The starting design is an antibody Fv set against a plasmid mobilization protein from Mycobacteroides abscessus. Every structure here is a computed model, and each verdict on whether binding rises, falls or holds is likewise calculated rather than measured.

Target sequence: MVSMARTGRPPLDPDKRLGPPVPVRFTDHERAIVEQAAQESGLSLSAWIRGRAIAAAKRSNRSTPPS

Starting design: VH: QVQLQQSGPELVRPGVSVKISCKGSGHLRSIRVIHWVRQSHVKSLEWIGVIDAGDLYTNYNQRFKGKATMTVDKSSSTAYLELARLTSEDSAIYYCSRMFFVNDKMKDYWGQGTTLTVSS VL: DIMLTQSPLSLPVSLGDQASISCRSSQGLDDSDGDASLEWYLQKPGQSPKLLIYKVSNRFSGVPDRFSGSGSGTDFILKISRVEAEDLGVYYCFQLDFLPLTFGGGTKLEIK

The predicted pose of the binder on its target:
Amino acid sequence: MVSMARTGRPPLDPDKRLGPPVPVRFTDHERAIVEQAAQESGLSLSAWIRGRAIAAAKRSNRSTPPS
Amino acid sequence: QVQLQQSGPELVRPGVSVKISCKGSGHLRSIRVIHWVRQSHVKSLEWIGVIDAGDLYTNYNQRFKGKATMTVDKSSSTAYLELARLTSEDSAIYYCSRMFFVNDKMKDYWGQGTTLTVSS
Amino acid sequence: DIMLTQSPLSLPVSLGDQASISCRSSQGLDDSDGDASLEWYLQKPGQSPKLLIYKVSNRFSGVPDRFSGSGSGTDFILKISRVEAEDLGVYYCFQLDFLPLTFGGGTKLEIK
Repeated sequence: MVSMARTGRPPLDPDKRLGPPVPVRFTDHERAIVEQAAQESGLSLSAWIRGRAIAAAKRSNRSTPPS
Repeated sequence: QVQLQQSGPELVRPGVSVKISCKGSGHLRSIRVIHWVRQSHVKSLEWIGVIDAGDLYTNYNQRFKGKATMTVDKSSSTAYLELARLTSEDSAIYYCSRMFFVNDKMKDYWGQGTTLTVSS
Repeated sequence: DIMLTQSPLSLPVSLGDQASISCRSSQGLDDSDGDASLEWYLQKPGQSPKLLIYKVSNRFSGVPDRFSGSGSGTDFILKISRVEAEDLGVYYCFQLDFLPLTFGGGTKLEIK
């Protein structure tokens, strides 16, 4: 039995509305690394994080056979 | 002076493709992240997408998926926007932009724009 | 997608007037880590957009102090304390908190 509680993520909204935020915490060092990358892109920190997380998930899901 | 130099205006027939270039110079010779934006009389400013040459990340506005393809050639400091299967609705001015922070100071550079006219 | 609704669409003024331009987002922008990534641009005929304000209230380099930005959540305002001829053109708000990035529809500042 695999629990969906591990991800905590709600399903995507069909009309593309954003759901509630999921808090993520960083150490000061981790935060500085991610902030530098976001600054280089001109994106806000949250936009940078969300964009990269979705891209990584899409790559992972392509390597996972459908059940 | 313009530090993002875009290719010249294009007048093309419907159905063809066009590739617009955006070359960085001076402080922008080391292109990293480029945003593409278009402006038409009807829709005004629309964000097309962003490309990050550092990790090859792209994000496209869904409206332009299948229409637009962004690439970067690091060796020539040039970003490209290719637009496929052009229609008259693609007639617009296309801009590249470099938006970033250095030590919390905002930097904002835009190309001069490339006018695309698609006519039968 | 975040929709940015600007008002008014056209703002006729006399030189020296105060002007206010509103930008409302369809969802709250992310100010949990400081100011939201909400920008204001001015575009004059035949030119590319020029940045005025970033992160709600910070003036870009070289922008006169008669320009000020404020707001939070869904409601943002650009104010010009004393309009000069060089301020005429079309103003756009722009958000960088949520992909896809989106612009407001524009507000034309023009002589009455």

Numbering runs sequentially along each chain. H: marks the heavy chain, L: the light chain, and target residues have no prefix.

The Fv sits over a short target loop, Gly42 to Ser44, and the helices on either side. CDR-H1 and CDR-H3 meet the end of the first helix, Gln39 to Ser41, with CDR-H3 also reaching Gly42. CDR-H2 lies along the second helix at Gly51, Arg52 and Ala55. CDR-L3 runs past Leu43 and Ser44 to Ala47 and Arg50 and also touches Leu18, while CDR-L1 reaches Ser46 and Arg31. Each variant is compared with the working design, the best one up to that point.

## Variant 1: L:97

Q: What follows from changing L: aspartate 97 to serine in CDR-L3?

A: The substitution is predicted to be tolerated, though it is not kept. L:Asp97 hydrogen-bonds to Ser44 and, through its backbone, to Ser46. Serine makes only a backbone bond to Ser44, and L:Asp30 lets go of Ser46. The carboxylate therefore seems dispensable.

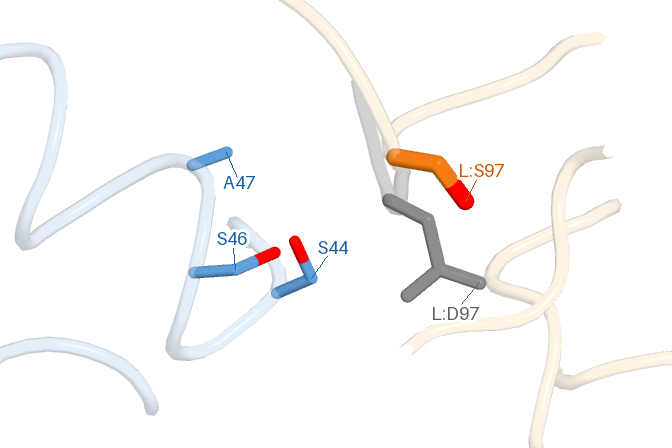
L: aspartate 97 to serine near Ser44, Ser46 and Ala47, with the old side chain gray, the new one orange and target residues blue. The close-ups each come from a single predicted structure, whose polar contacts are dashed; the discussion ignores those that don't recur across predictions.

## Variant 2: H:98, L:27 and L:30

Q: How does the design fare with H: arginine 98 to serine, L: glutamine 27 to tyrosine and L: aspartate 30 to leucine?

A: The result is a large predicted loss, and the variant cannot be placed reliably on the target. In the working design, H:Arg98 forms a salt bridge with Glu40 and bonds to its backbone, L:Asp30 bonds to Ser46, and L:Gln27 grazes Arg17 and Leu18. Removing the arginine is a plausible cause, but this variant cannot separate the substitutions.

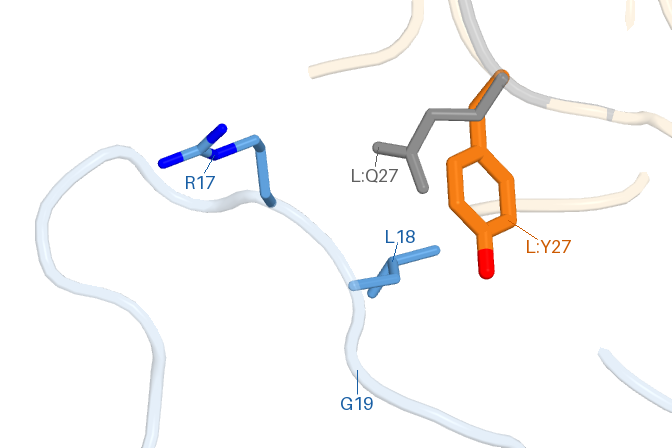
L: glutamine 27 to tyrosine near Arg17, Leu18 and Gly19, with the variant overlaid on the earlier design's pose.

## Variant 3: L:37

Q: What about L: serine 37 to tyrosine in CDR-L1?

A: This variant is expected to be a stronger binder and becomes the working design. Serine only brushes Ser44, whereas tyrosine rests against Leu43 and Ser44. The ring probably fills space beside the target loop, outweighing a lost hydrogen bond from the L:Leu96 backbone to Ser44.

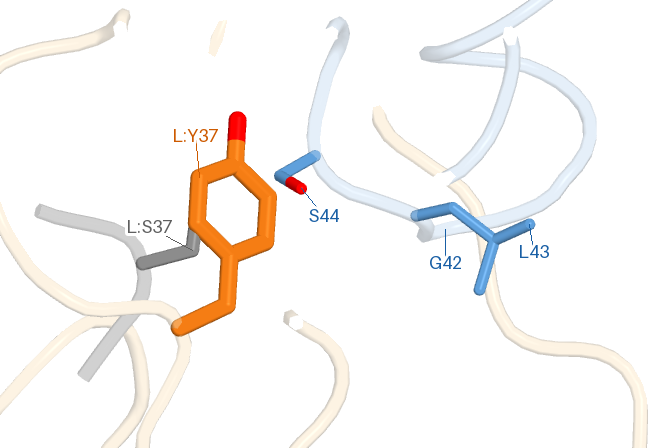
L: serine 37 to tyrosine beside Gly42, Leu43 and Ser44.

## Variant 4: L:37

Q: At the same site, what does L: tyrosine 37 to leucine do?

A: It brings a predicted loss, so tyrosine stays. Leucine still lies against Leu43 and Ser44, and L:Asp97 even gains a backbone bond to Ser44, so the contacts do not explain the drop. A broad, flat ring may cover this loop better than a branched side chain.

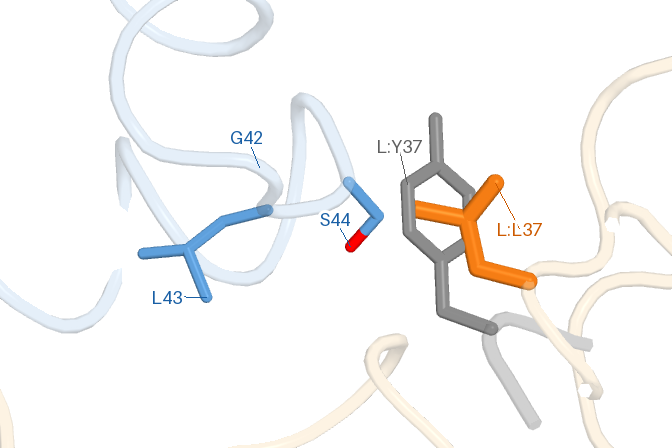
L: tyrosine 37 to leucine beside Gly42, Leu43 and Ser44.

## Variant 5: H:100, L:32 and L:37

Q: What comes of combining H: phenylalanine 100 to tryptophan, L: serine 32 to isoleucine and L: tyrosine 37 to glutamate?

A: The set is predicted to be severely damaging, and no trustworthy binding arrangement emerges. Beforehand, H:Phe100 leans on Glu40, L:Ser32 skims Ser46 and L:Tyr37 covers Leu43 and Ser44. A charge beside Leu43 could be costly, as could a bulkier ring at Glu40, but neither is tested alone.

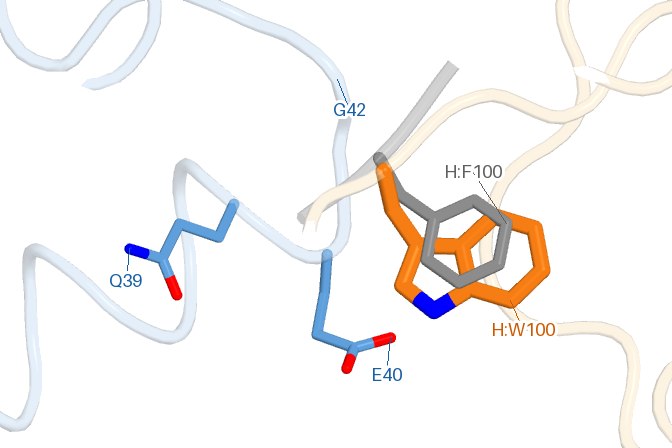
H: phenylalanine 100 to tryptophan near Gln39, Glu40 and Gly42.

## Variant 6: H:101

Q: What is the effect of H: phenylalanine 101 to tyrosine in CDR-H3?

A: The added hydroxyl yields a predicted gain and is carried forward. Either ring lies against Gln39 and Gly42, with the same main-chain hydrogen bond to Gln39. Elsewhere, L:Leu96 now contacts Leu43, while L:Asp33 comes near the like-charged Glu35. No new bond to the hydroxyl appears, so the reason is uncertain.

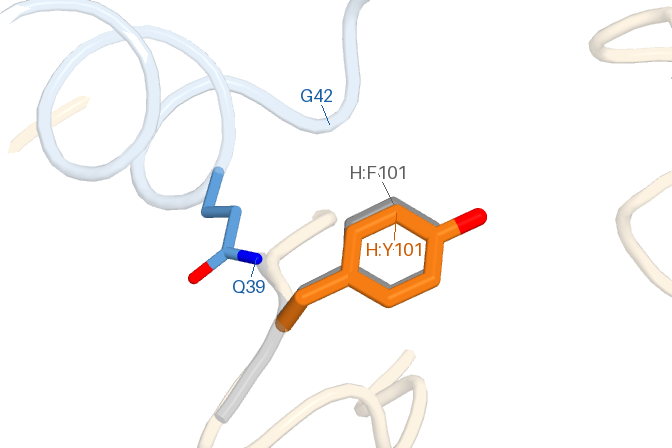
H: phenylalanine 101 to tyrosine beside Gln39 and Gly42.

## Variant 7: L:96

Q: How does L: leucine 96 to isoleucine play out in CDR-L3?

A: A much weaker binder is expected, and leucine is retained. Isoleucine still touches Leu43 but lacks leucine's backbone-to-backbone hydrogen bond with Ser44. L:Tyr37 also loses Leu43, and L:Asp97 loses its bond to Ser44. Isoleucine branches right next to the main chain, which may disturb how the loops fit together.

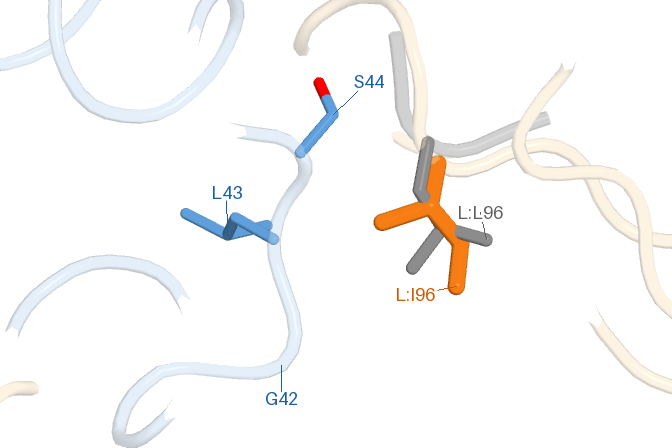
L: leucine 96 to isoleucine beside Gly42, Leu43 and Ser44.

## Variant 8: H:104

Q: What happens with H: aspartate 104 to glycine in CDR-H3?

A: Predicted binding is essentially unchanged, and the working design stands. Aspartate hydrogen-bonds to Gln39, while glycine makes no lasting contact, and L:Leu96 slips off Leu43. The bond to Gln39 seems worth little, perhaps because water can satisfy both partners about as well.

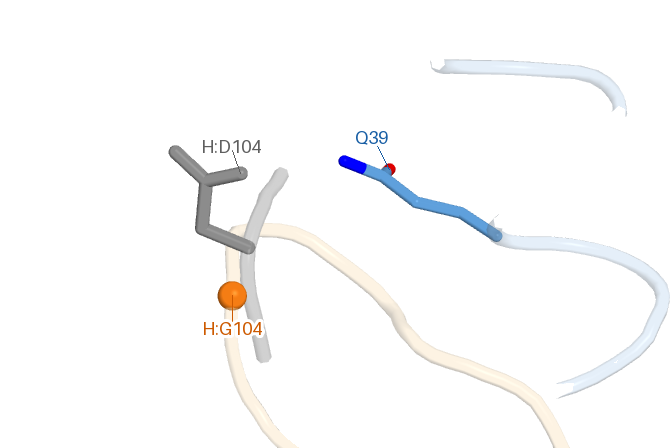
H: aspartate 104 to glycine near Gln39.

## Variant 9: H:52, H:57 and H:99

Q: Where do H: aspartate 52 to tyrosine, H: tyrosine 57 to aspartate and H: methionine 99 to threonine lead?

A: Together they are predicted to be highly damaging and are dropped. H:Tyr52 trades a salt bridge with Arg52 for packing against Trp48 and Arg52. H:Asp57 pairs with Arg52 and Arg59 but gives up the tyrosine's contacts with Gly51, which H:Asn59 takes over. H:Thr99 lacks methionine's main-chain bond to Gly42, and H:Arg32 and H:Val33 leave Glu40. The new salt bridges apparently fail to compensate, though no single substitution can be blamed.

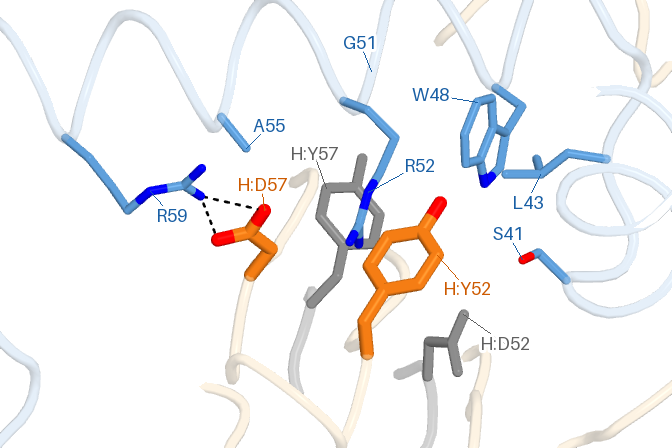
H: tyrosine 57 to aspartate and H: aspartate 52 to tyrosine among Ser41, Leu43, Trp48, Gly51, Arg52, Ala55 and Arg59.

## Variant 10: H:106, L:97 and L:98

Q: What is the net effect of H: methionine 106 to alanine, L: aspartate 97 to lysine and L: phenylalanine 98 to aspartate?

A: The combination is predicted to be neutral and is not adopted. L:Asp98 exchanges the ring's contact with Leu18 for a salt bridge with Arg50. L:Lys97 bonds to Ser46 and, by its backbone, to Ser44, while H:106 stays clear of the target. CDR-L1 gains bonds to the backbone of Leu45 and Ser46, but L:Asp33 leaves Arg31 and Glu35, and L:Tyr37 leaves Leu43. These changes may roughly cancel.

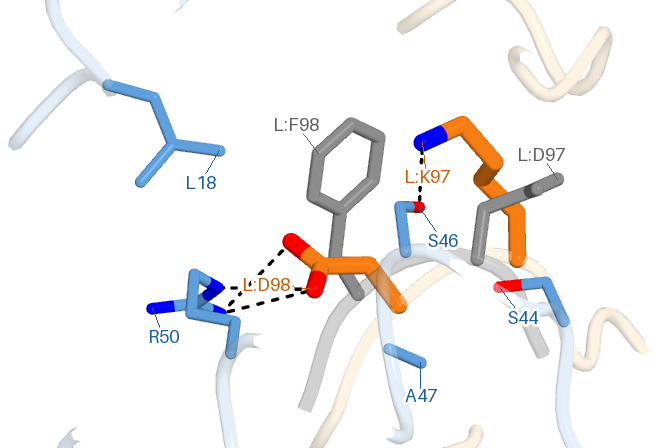
L: aspartate 97 to lysine and L: phenylalanine 98 to aspartate near Leu18, Ser44, Ser46, Ala47 and Arg50.

## Variant 11: H:55

Q: How does H: aspartate 55 to leucine affect the design?

A: It is expected to make a weaker binder, so aspartate remains. The salt bridge with Arg52 gives way to glancing contacts with Ala37, Trp48 and Arg52, and neighboring H:Asp52 loses its own bridge to Arg52. These CDR-H2 acids appear to hold the arginine cooperatively.

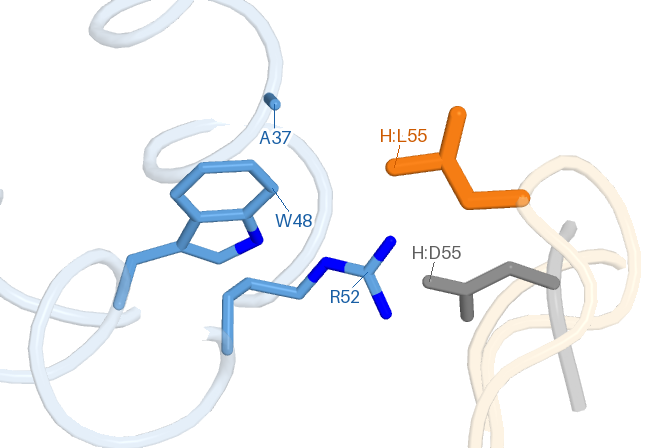
H: aspartate 55 to leucine near Ala37, Trp48 and Arg52.

## Variant 12: H:98

Q: What results from H: arginine 98 to histidine in CDR-H3?

A: A large predicted loss follows, and arginine is kept. Arginine engages both the carboxylate and the backbone of Glu40, whereas histidine holds no stable contact. H:Val33 also comes off Glu40, and L:Asp33 leaves Arg31 and Glu35. Shorter and mostly uncharged, histidine probably cannot supply the reach or charge needed, which also fits the variant carrying serine here.

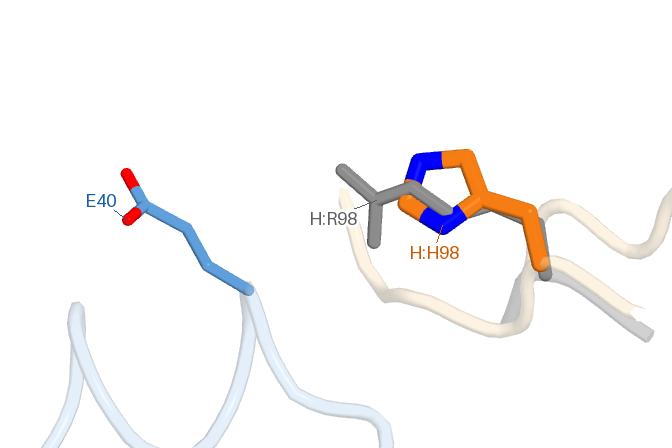
H: arginine 98 to histidine near Glu40.

## Variant 13: H:105, H:108 and L:101

Q: What do H: lysine 105 to glutamate, H: aspartate 108 to asparagine and L: leucine 101 to proline do together?

A: They are predicted to be tolerated, leaving the working design as it is. Neither heavy-chain position engages the target before or after. Proline only grazes Leu43, where leucine sits firmly, and L:Asp33 parts from both Arg31 and Glu35. That shift removes an attraction along with a repulsion, so it may cost little.

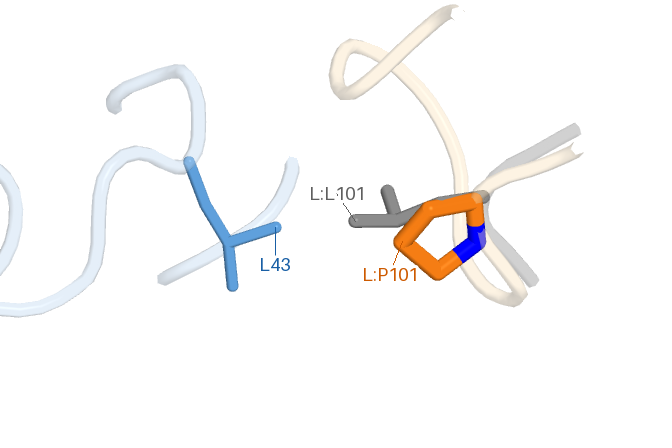
L: leucine 101 to proline beside Leu43.

## Variant 14: L:97, L:98 and L:101

Q: How do L: aspartate 97 to lysine, L: phenylalanine 98 to aspartate and L: leucine 101 to proline fare as a group?

A: This grouping is predicted to be advantageous, and all three enter the working design. L:Asp98 again pairs with Arg50 in place of the Leu18 contact, L:Lys97 bonds to Ser44 through its backbone, and L:Pro101 skims Leu43. L:Asp31 settles against Ser46 and hydrogen-bonds to Ser44 and the Ser46 backbone, while L:Asp33 leaves Arg31 and Glu35. Each substitution has appeared in a neutral variant, so the benefit seems to depend on context.

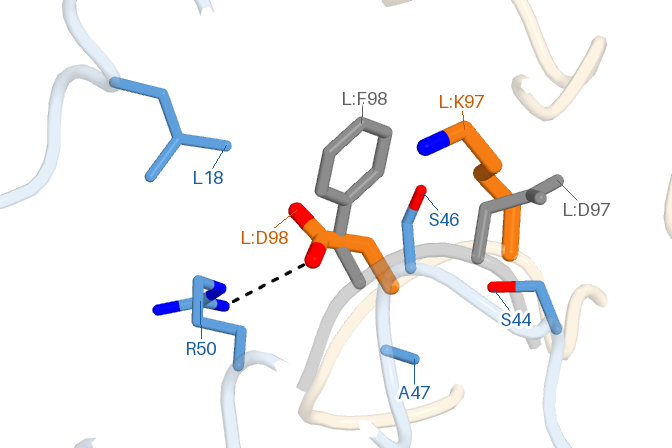
L: aspartate 97 to lysine and L: phenylalanine 98 to aspartate near Leu18, Ser44, Ser46, Ala47 and Arg50.

## Variant 15: L:98

Q: What does L: aspartate 98 to tyrosine change?

A: The outcome is a predicted loss, and aspartate stays. Tyrosine lies against Leu18, as the original phenylalanine does, but forfeits the Arg50 salt bridge. H:His35 gains contact with Leu43 without making up the difference. In this version of CDR-L3, charge pairing seems more valuable than aromatic packing.

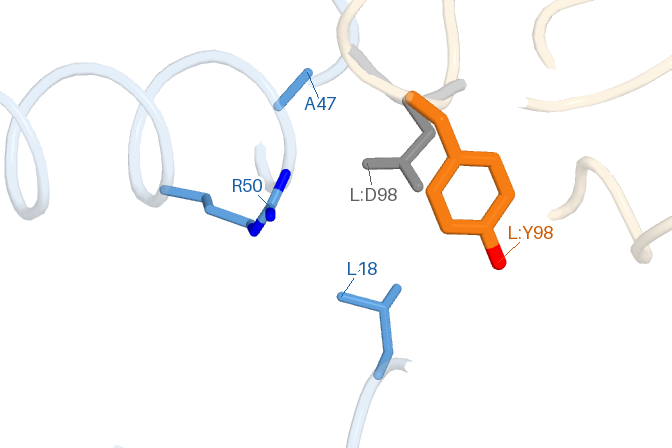
L: aspartate 98 to tyrosine near Leu18, Ala47 and Arg50.

## Variant 16: H:99

Q: What follows from H: methionine 99 to tyrosine in CDR-H3?

A: The substitution is predicted to be damaging and is set aside. Tyrosine presses against Gly42 but, like threonine earlier, lacks methionine's main-chain bond to it. L:Tyr37 and L:Leu96 lose Leu43, and L:Asp31 loses its bond to Ser44. A flexible, unbranched side chain may be what lets the backbone approach closely.

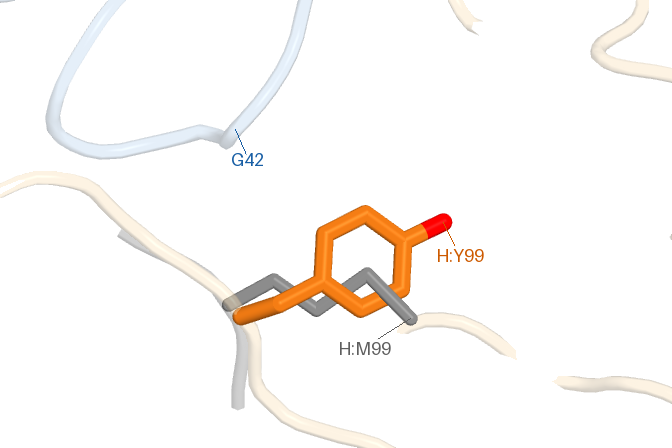
H: methionine 99 to tyrosine beside Gly42.

## Variant 17: L:32

Q: What about L: serine 32 to threonine in CDR-L1?

A: No real change in binding is predicted, and serine is retained. Its hydrogen bond to Ser46 is replaced by one from the threonine backbone to Arg31, apparently an even exchange.

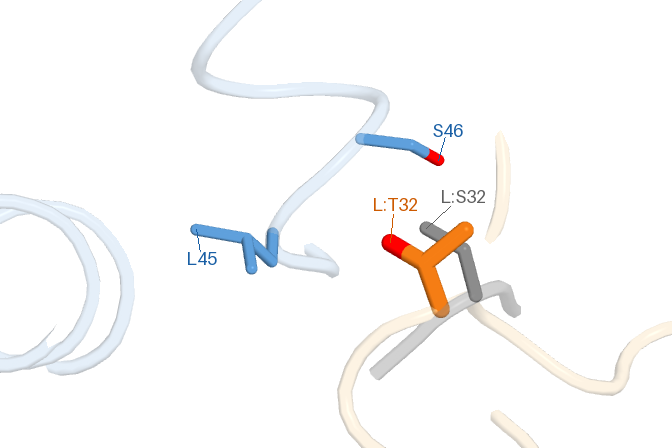
L: serine 32 to threonine near Leu45 and Ser46.

## The resulting design

The best design overall is variant 14, carrying H:Tyr101, L:Tyr37, L:Lys97, L:Asp98 and L:Pro101. It is expected to be a much stronger binder than the starting design, although its interface is modelled with only moderate confidence.

Final design: VH: QVQLQQSGPELVRPGVSVKISCKGSGHLRSIRVIHWVRQSHVKSLEWIGVIDAGDLYTNYNQRFKGKATMTVDKSSSTAYLELARLTSEDSAIYYCSRMFYVNDKMKDYWGQGTTLTVSS VL: DIMLTQSPLSLPVSLGDQASISCRSSQGLDDSDGDAYLEWYLQKPGQSPKLLIYKVSNRFSGVPDRFSGSGSGTDFILKISRVEAEDLGVYYCFQLKDLPPTFGGGTKLEIK

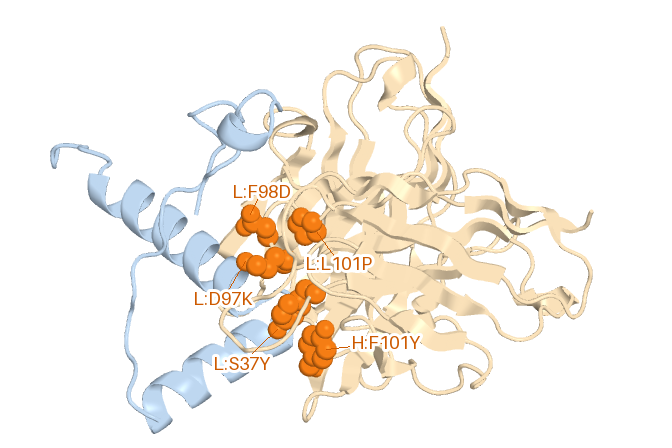
The whole final complex, with the target pale blue, the binder pale orange and side chains that differ from the start as orange spheres.

## What this target wants

The predictions favor a close fit to the loop from Gly42 to Ser44. H:Met99 and L:Leu96 pair their backbones with Gly42 and Ser44, and even isoleucine at L:96 upsets that fit. Tyrosine is preferred at L:37, over Leu43 and Ser44, and at H:101, against Gln39 and Gly42.

On the flanking helices, the models favor complementary charges: a long, positive arginine at H:98 for Glu40, aspartates at H:52 and H:55 for Arg52, and aspartate at L:98 for Arg50, the last in company with L:Lys97 and L:Pro101. There appears to be more freedom at H:104, at L:97 and between serine and threonine at L:32.

The predictions argue against replacing those salt bridges with nonpolar or aromatic contacts, shortening H:98, or putting branched or bulky side chains at H:99, where the main chain must reach the target.